The target was a bacterial ubiquitin-like domain-containing protein.

Target sequence: MADKNVTLVLPSGGTRNAEVPDDVPVKELMPELATTLELPTAGPDGRPVSYRMDSKALGRELQEDETLESAGVPEDDRLMLTADITAG

Starting binder sequence: NNSLADRAGLYNRRVYAKKLPDGRYEVTLKMYRVDEDGEELLRFRHTMPVPAEELEAALALQLEQAEVMAKMFGVPLDPDNVEIIFEN

The two are predicted to dock like this:
């Protein structure tokens, strides 16, 4: 069980260097990252914001049930966050 | 190509209307950040299903949502790059 050094690319285009647990599923990791990064968790209409995470090294979106370890995300990867809101 | 150099860092808005099998429309706002190479990178997505009679109102609401989301995340919109796209 280890933390992984990554660069988080925020929806604003800003970046943050972070150490992220590599054994936590994305669906559980993202709410905690959003809180730590002070990203909105509710949209303008009060609907929940979810964030998708794309790995630059892997060239794909990470699935909700994947961990950084199980997906094979390398040390120092860039992880891009996209804000996603579904109403209804 | 001066439009690419002038647009880096700005966010393009596209609103998609997709007709669903049940006759409703799925109306999706997508906001893309233009990078230094002029590539559009999806950063924000807001999806709402609506009855067909509410399609025009939903399109207008998604354009309003784009202004609110841009303010919420502190990102600049490209005032000239707005598209509405009907998918079929």
């Amino acid at each position: 069980m280890a933390d992984k050094n990554v660069t988080l690319v925020l929806p604003s285009g800003g970046t943050r260097n972070a150490e992220v647990p590599d054994d936590v599923p994305v669906k559980e990791l993202m709410p905690e990252l959003a809180t730590t990064l002070e990203l909105p968790t509710a949209g303008p209409d009060g609907r929940p914001v979810s964030y998708r995470m794309d790995s630059k090294a892997l060239g794909r979106e990470l699935q909700e049930d994947e961990t950084l370890e199980s997906a094979g995300v390398p040390e120092d990867d860039r992880l891009m966050l996209t804000a996603d809101i579904t109403a209804g | 190509n001066n439009s690419l150099a002038d647009r880096a860092g700005l966010y393009n808005r596209r609103v998609y209307a997709k007709k669903l099998p049940d006759g409703r429309y799925e109306v999706t706002l997508k906001m893309y950040r233009v990078d230094e190479d002029g590539e559009e990178l999806l950063r924000f997505r807001h999806t709402m299903p609506v009855p067909a009679e509410e399609l025009e109102a939903a399109l207008a609401l998604q354009l309003e949502q784009a202004e609110v989301m841009a303010k919420m995340f502190g990102v600049p919109l490209d005032p000239d790059n707005v598209e509405i796209i009907f998918e079929n």

All structures and binding outcomes here were predicted by computation, and none had experimental backing.

The first trial made three changes to the starting binder, our initial template: p.Tyr11Phe, p.Arg43Glu and p.Phe44Tyr. Tyr11, on strand 1, had hydrogen-bonded to the backbone of target Pro11 and Ser12. On strand 3, Arg43 had touched target Pro11 and hydrogen-bonded to the backbone of Leu81 and Ala83, while binder Phe44 lay against target Pro11 and Ala83. The result: predicted binding deteriorated sharply versus the template. No reliable bound arrangement emerged, so we could not tell which change was responsible.

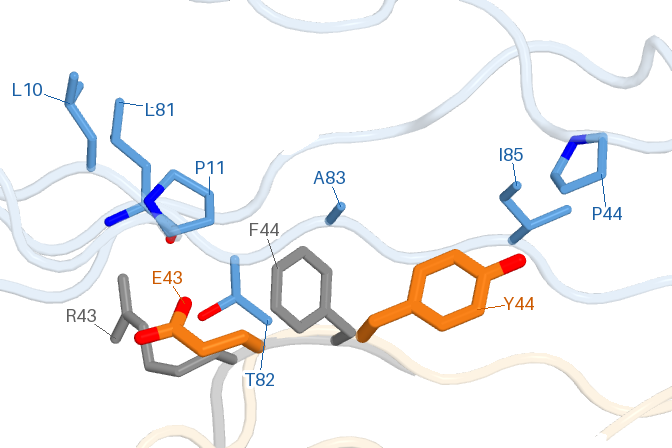
Binder changes p.Arg43Glu and p.Phe44Tyr near target Pro11, Leu81 and Ala83, with old side chains gray, new ones orange and target residues blue. Each close-up shows one of several predicted models, with close polar atoms joined by dashes; the text goes by what most predictions agree on, which may be fewer bonds.

The second trial combined p.Arg43Glu with p.Met48Ile and p.Phe73Leu. Binder Met48, farther along strand 3 than Arg43, had only grazed target Ala87, and Phe73, on the binder's helix 1, had rested against target Pro11 and Pro40. Taken together, these changes appeared to strongly disfavor predicted binding. The variant could not be placed on the target with confidence, leaving no new contacts to inspect.

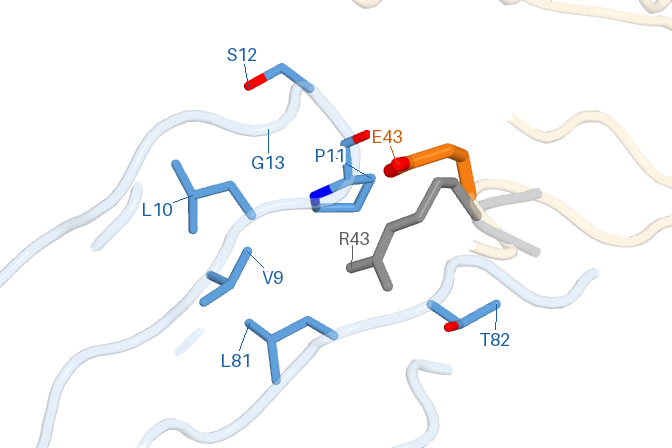
Binder p.Arg43Glu, overlaid on the template's pose, near target Leu10, Pro11 and Leu81.

The third trial joined p.Arg43Glu to p.Phe73Ser and p.Val75Leu. Binder Arg43 and Phe73 had shared target Pro11, and Val75, in a binder loop, had touched target Ser12. When introduced into this binder, the set severely impaired modelled binding. Again the placement was uncertain. A small, polar serine would plausibly cover prolines poorly, but its effect was not isolated.

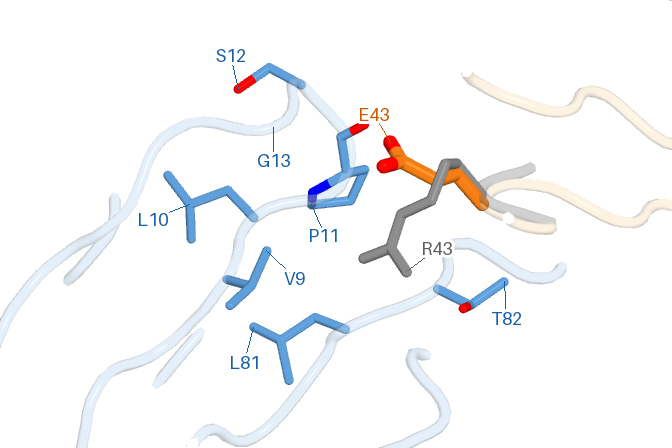
Binder p.Arg43Glu, superimposed on the template's pose, beside target Pro11, Ser12 and Leu81.

Next came p.Arg45Lys, on strand 3. Binder Arg45 had paired its backbone with target Ala83 and Ile85 and formed a salt bridge with Asp84, while sitting near the target's similarly charged Arg52. For p.Arg45Lys, computed binding held roughly steady, and the template stayed as it was. Lysine kept the pairing and the salt bridge and leaned against target Asp84. Either positive side chain seemed adequate, and losing the close approach to target Arg52 brought no clear benefit.

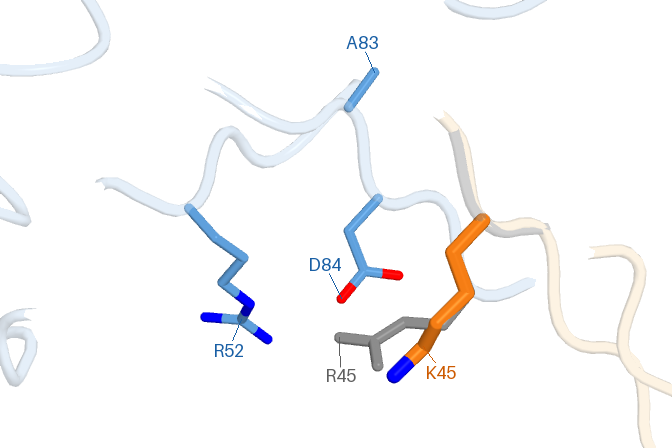
Binder p.Arg45Lys with target Arg52, Ala83 and Asp84.

The fifth trial was p.Tyr11Asn, at the binder residue that had reached the backbone of target Pro11 and Ser12. Taken on its own, this change appeared to weigh heavily against binding in the prediction. No dependable complex was obtained. Asparagine can donate hydrogen bonds too, but it is much shorter than tyrosine and probably could not span the distance to that target loop.

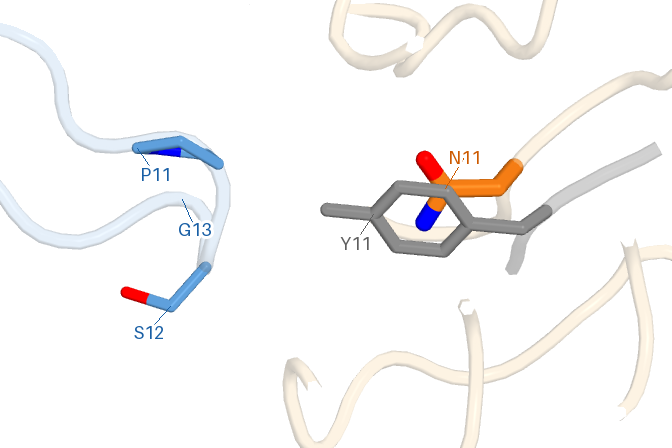
Binder p.Tyr11Asn beside target Pro11, Ser12 and Gly13.

The sixth trial brought together p.Tyr11Arg, p.Arg43Glu and p.His46Arg. Binder Tyr11 and Arg43 had met the target around Pro11, whereas binder His46, on strand 3, had lain against target Ile85. Introduced into the template, these changes greatly impaired predicted binding. With no trustworthy arrangement of the chains, the contacts offered no explanation, and the verdict applied only to the combination.

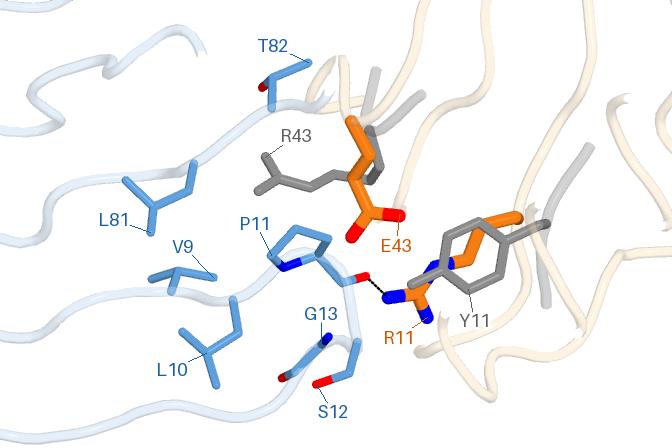
Binder p.Arg43Glu and p.Tyr11Arg near target Pro11, Ser12 and Leu81.

The seventh trial used p.Tyr11Phe, p.Arg43Glu and p.His46Asn, at the same binder positions facing the target's Pro11 loop and its strand from Leu81 to Ile85. The outcome: modelled binding fell far below the template's. This variant also lacked a convincing placement. Every set containing p.Arg43Glu had now fared badly, which made that charge reversal suspect, although it had always come with other changes.

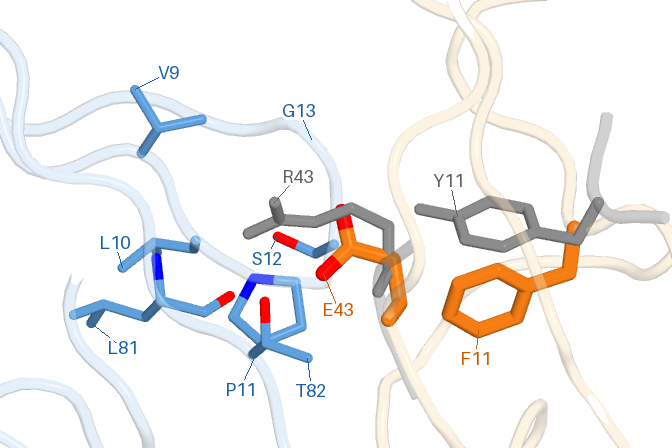
Binder p.Arg43Glu and p.Tyr11Phe near target Pro11, Ser12 and Thr82.

In the eighth trial, p.Arg45Phe put an aromatic ring in place of the binder's salt-bridge partner for target Asp84. By itself, the change appeared to disfavor computed binding. The ring settled against target Arg52, Thr82 and Asp84, and its backbone stayed paired, but the salt bridge was gone. Binder Thr47 also traded its pairing with target Ile85 and Ala87 for contact with Thr86. Since lysine had been tolerated, the likely lesson was that extra packing could not replace a positive charge here.

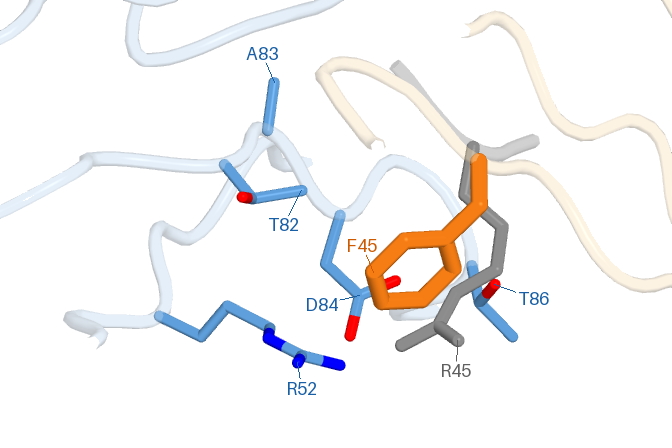
Binder p.Arg45Phe among target Arg52, Thr82 and Asp84.

The ninth trial moved to helix 1 with p.Val68Arg, where the binder's valine had touched Pro44 in a target loop. When introduced into this binder, p.Val68Arg greatly improved predicted binding, and the variant became the template. Arginine still rested on target Pro44, and binder His46 gained a hydrogen bond to target Asp45. Arginine's long hydrocarbon stem can cover a proline, and its charge may have suited this aspartate-bearing loop. It made no salt bridge of its own, however, so the contacts only partly explained the size of the gain.

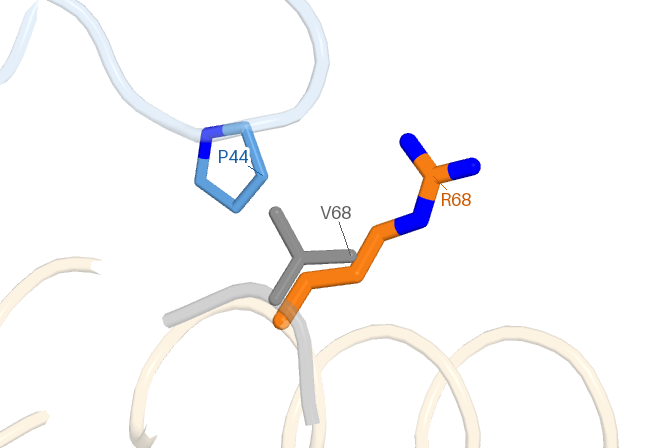
Binder p.Val68Arg beside target Pro44.

On that template, the tenth trial added p.Leu42His and p.Met48Trp, both in strand 3. Binder Leu42 had met target Thr82 through packing and a backbone hydrogen bond, and binder Met48 had just brushed target Ala87. With this pair, expected binding deteriorated steeply versus the template. The binder found no well-defined position. A more polar histidine or a bulky tryptophan might have disturbed the strand's fit, but we could not separate them.

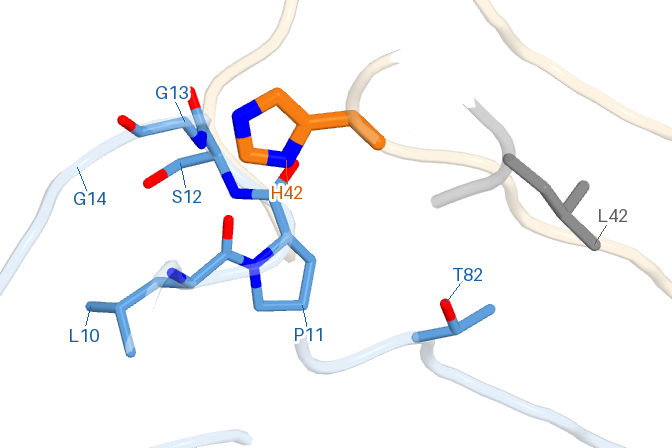
Binder p.Leu42His, overlaid on the template's pose, near target Pro11, Gly13 and Thr82.

The eleventh trial comprised p.Thr47Met, p.Met72Arg and p.Phe73Val. Binder Thr47 had paired with the backbone of target Ile85 and Ala87. On the helix, Met72 had covered target Pro40, Gly43 and Pro44, and its neighbor Phe73 had covered target Pro11 and Pro40. As a group, the changes appeared highly unfavorable for predicted binding. There was no credible complex to examine, though loss of nonpolar cover over the prolines was a reasonable guess.

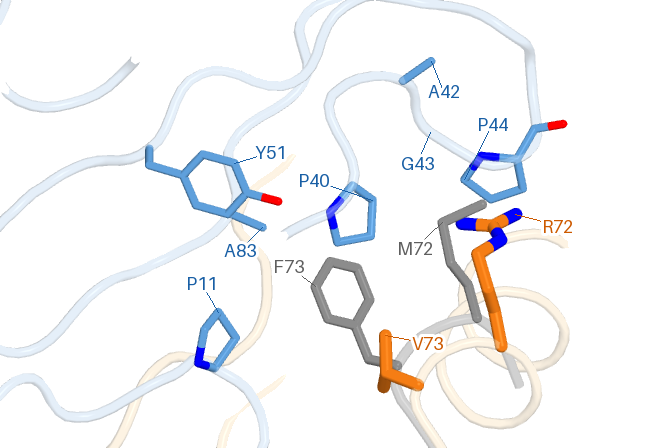
Binder p.Met72Arg and p.Phe73Val, laid onto the template's pose, near target Pro11, Pro40 and Pro44.

The twelfth trial applied p.Tyr11Glu, p.Arg43Phe and p.Phe73Leu, all at binder residues that had contacted target Pro11. Placed in this binder, they badly impaired computed binding. The new Phe43 and Leu73 kept their predecessors' partners, but Glu11 made no lasting contact. Among other shifts, binder Phe44 left target Pro11 and picked up Ile85, and binder His46 lost its bond to target Asp45. Charged glutamate cannot donate a hydrogen bond as tyrosine does, which probably contributed.

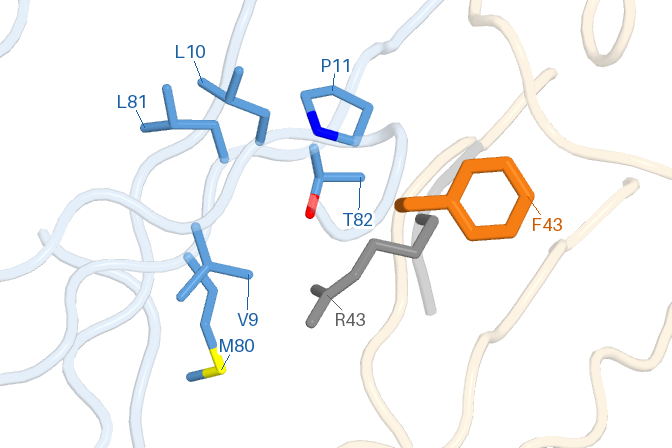
Binder p.Arg43Phe near target Pro11, Met80 and Leu81.

The thirteenth trial tested p.Phe44Ala, p.His46Tyr and p.Val75Ser. The phenylalanine had sat against target Pro11 and Ala83, the histidine had engaged target Asp45 and Ile85, and the valine had touched target Ser12. The prediction: binding deteriorated greatly versus the template. Binder Tyr46 kept the histidine's partners and added target Ala87, and binder Ser75 hydrogen-bonded to the backbone of target Ser12. But binder Ala44 scarcely reached the target, and binder Tyr11 lost its bond to target Ser12. New polar contacts apparently could not offset such losses.

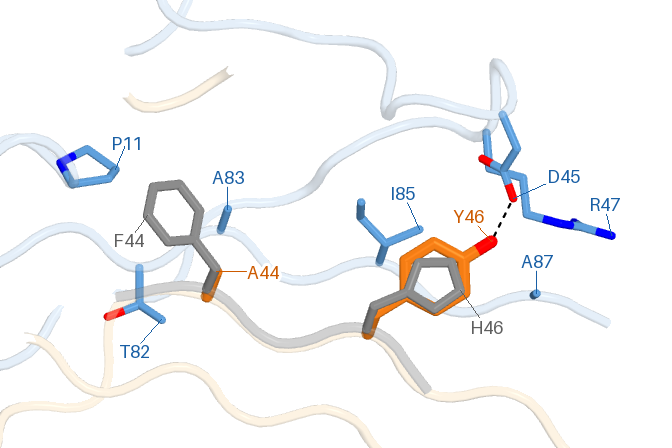
Binder p.His46Tyr and p.Phe44Ala with target Pro11, Asp45, Ala83 and Ile85.

The fourteenth trial carried p.Arg33Gly, p.Leu42Phe and p.Phe44Ser. Binder Arg33, on strand 2, had lain against target Gly13, the leucine against target Thr82, and the phenylalanine against target Pro11 and Ala83. Taken as a set, these changes appeared to strongly disfavor modelled binding. How the chains would meet was left unresolved. Removing the ring at binder position 44 was again a possible cause, as was putting flexible glycine in a strand.

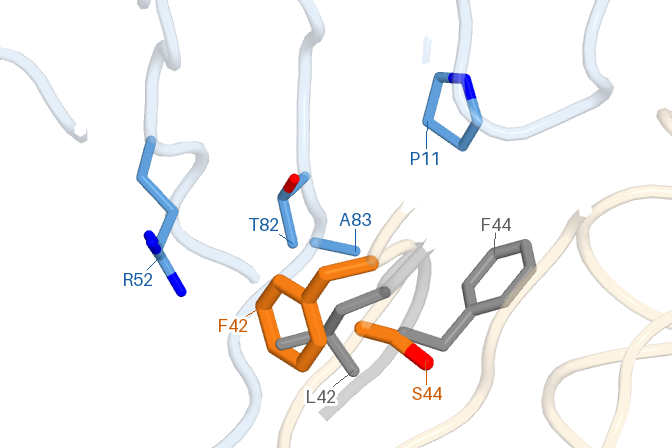
Binder p.Leu42Phe and p.Phe44Ser near target Pro11, Arg52, Thr82 and Ala83.

The fifteenth trial made p.Phe44Tyr, p.Phe73Ile and p.Val75Asn. Between them, the old binder residues had presented a nonpolar surface to target Pro11, Ser12, Pro40 and Ala83. When introduced into the template, the changes severely impaired predicted binding. No secure placement resulted, so we could only suspect that this patch tolerated the combined change in shape and polarity poorly.

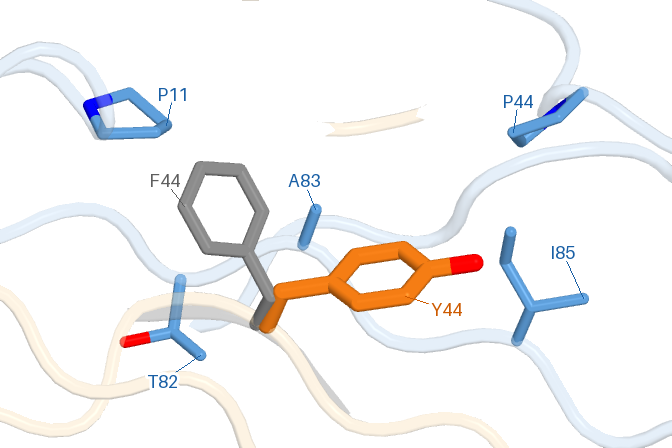
Binder p.Phe44Tyr near target Pro11, Ala83 and Ile85.

The sixteenth trial paired p.Glu26Lys with p.Phe73Tyr. Binder Glu26, on strand 2, had made no consistent contact with the target, while Phe73 had rested on target Pro11 and Pro40. The result: computed binding improved over the template, and both changes were carried forward. Binder Tyr73 retained the proline contacts and added a hydrogen bond to target Tyr51, whereas binder Lys26 stayed out of the interface. Keeping the ring while adding a hydroxyl with a partner was the likelier explanation, though neither change was tested alone.

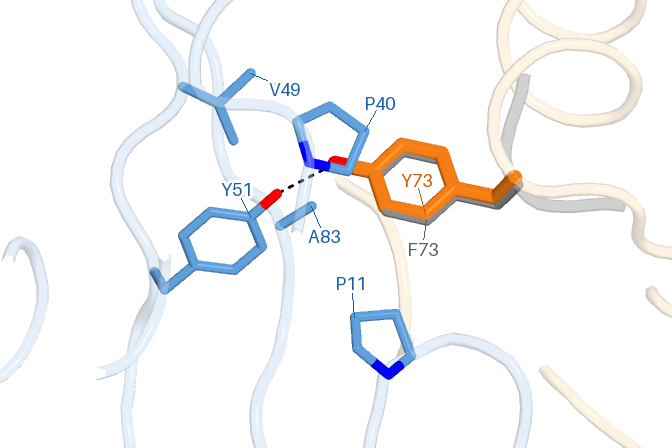
Binder p.Phe73Tyr with target Pro11, Pro40 and Tyr51.

The seventeenth trial added p.His46Arg, p.Pro49Lys and p.Glu54Val. In this template, strand 3 residues His46 and Pro49 had touched target Ile85 and Gly88, respectively, and binder loop residue Glu54 had no regular target partner. Taken together, the changes appeared to favor predicted binding, and all were kept. Binder Arg46 stayed on target Ile85 and formed a salt bridge with Asp45, which lost its hydrogen bond from binder Gln65. Binder Lys49 paired its backbone with target Gly88, and binder Met48 settled onto target Ala87. Charge matching and longer strand pairing may both have helped, since proline tends to interrupt a strand. Notice that p.His46Arg had also been in the sixth trial, so a poor combination had not ruled out each of its members.

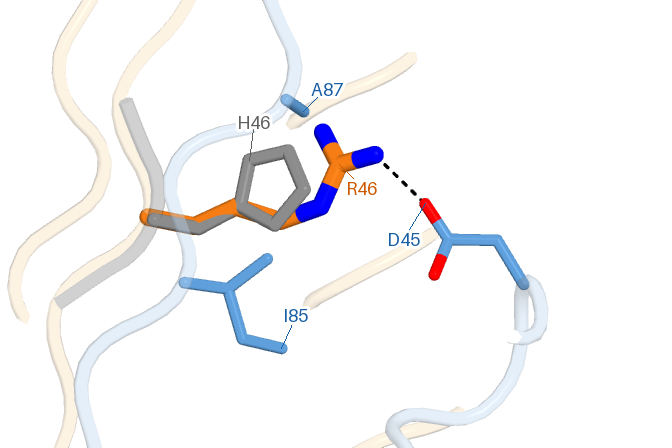
Binder p.His46Arg with target Asp45, Ile85 and Ala87.

That variant was the best overall, with a confidently modelled interface and far better predicted binding than the start. It carried p.Glu26Lys, p.His46Arg, p.Pro49Lys, p.Glu54Val, p.Val68Arg and p.Phe73Tyr.

Final binder sequence: NNSLADRAGLYNRRVYAKKLPDGRYKVTLKMYRVDEDGEELLRFRRTMKVPAEVLEAALALQLEQAERMAKMYGVPLDPDNVEIIFEN

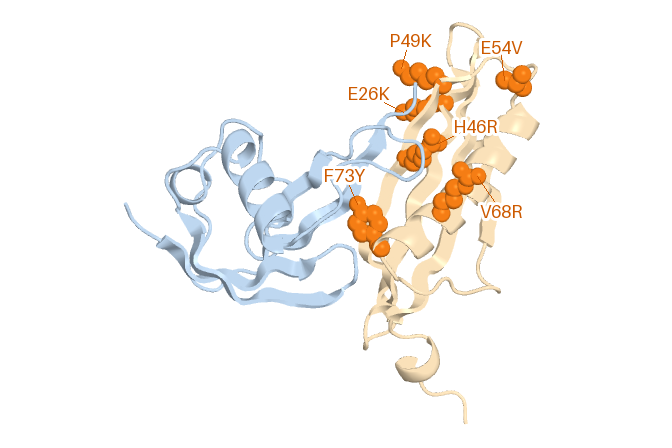
The whole final complex, with the target pale blue, the binder pale orange and side chains that differ from the start as orange spheres.

So what did this target want from a binder? The predictions favored a strand, binder positions 42 to 49, whose backbone hydrogen-bonded along target Thr82 to Gly88. On that strand they favored positive side chains facing aspartates: arginine or lysine at 45 for target Asp84 and, in the best combination, arginine at 46 for target Asp45.

Around the target's prolines, they favored large side chains with nonpolar surface: binder Phe44, Met69 and Met72, arginine over valine at 68, and a ring at 73, where tyrosine could also reach target Tyr51. Binder Tyr11 supplied a long-reaching hydrogen-bond donor for the backbone of target Pro11 and Ser12.

The clearest things to avoid, each predicted from a single change, were asparagine at binder position 11 and phenylalanine at 45. With less certainty, because the changes came in groups, the predictions also argued against glutamate at 43 and against shrinking the aromatic side chains at 44 and 73.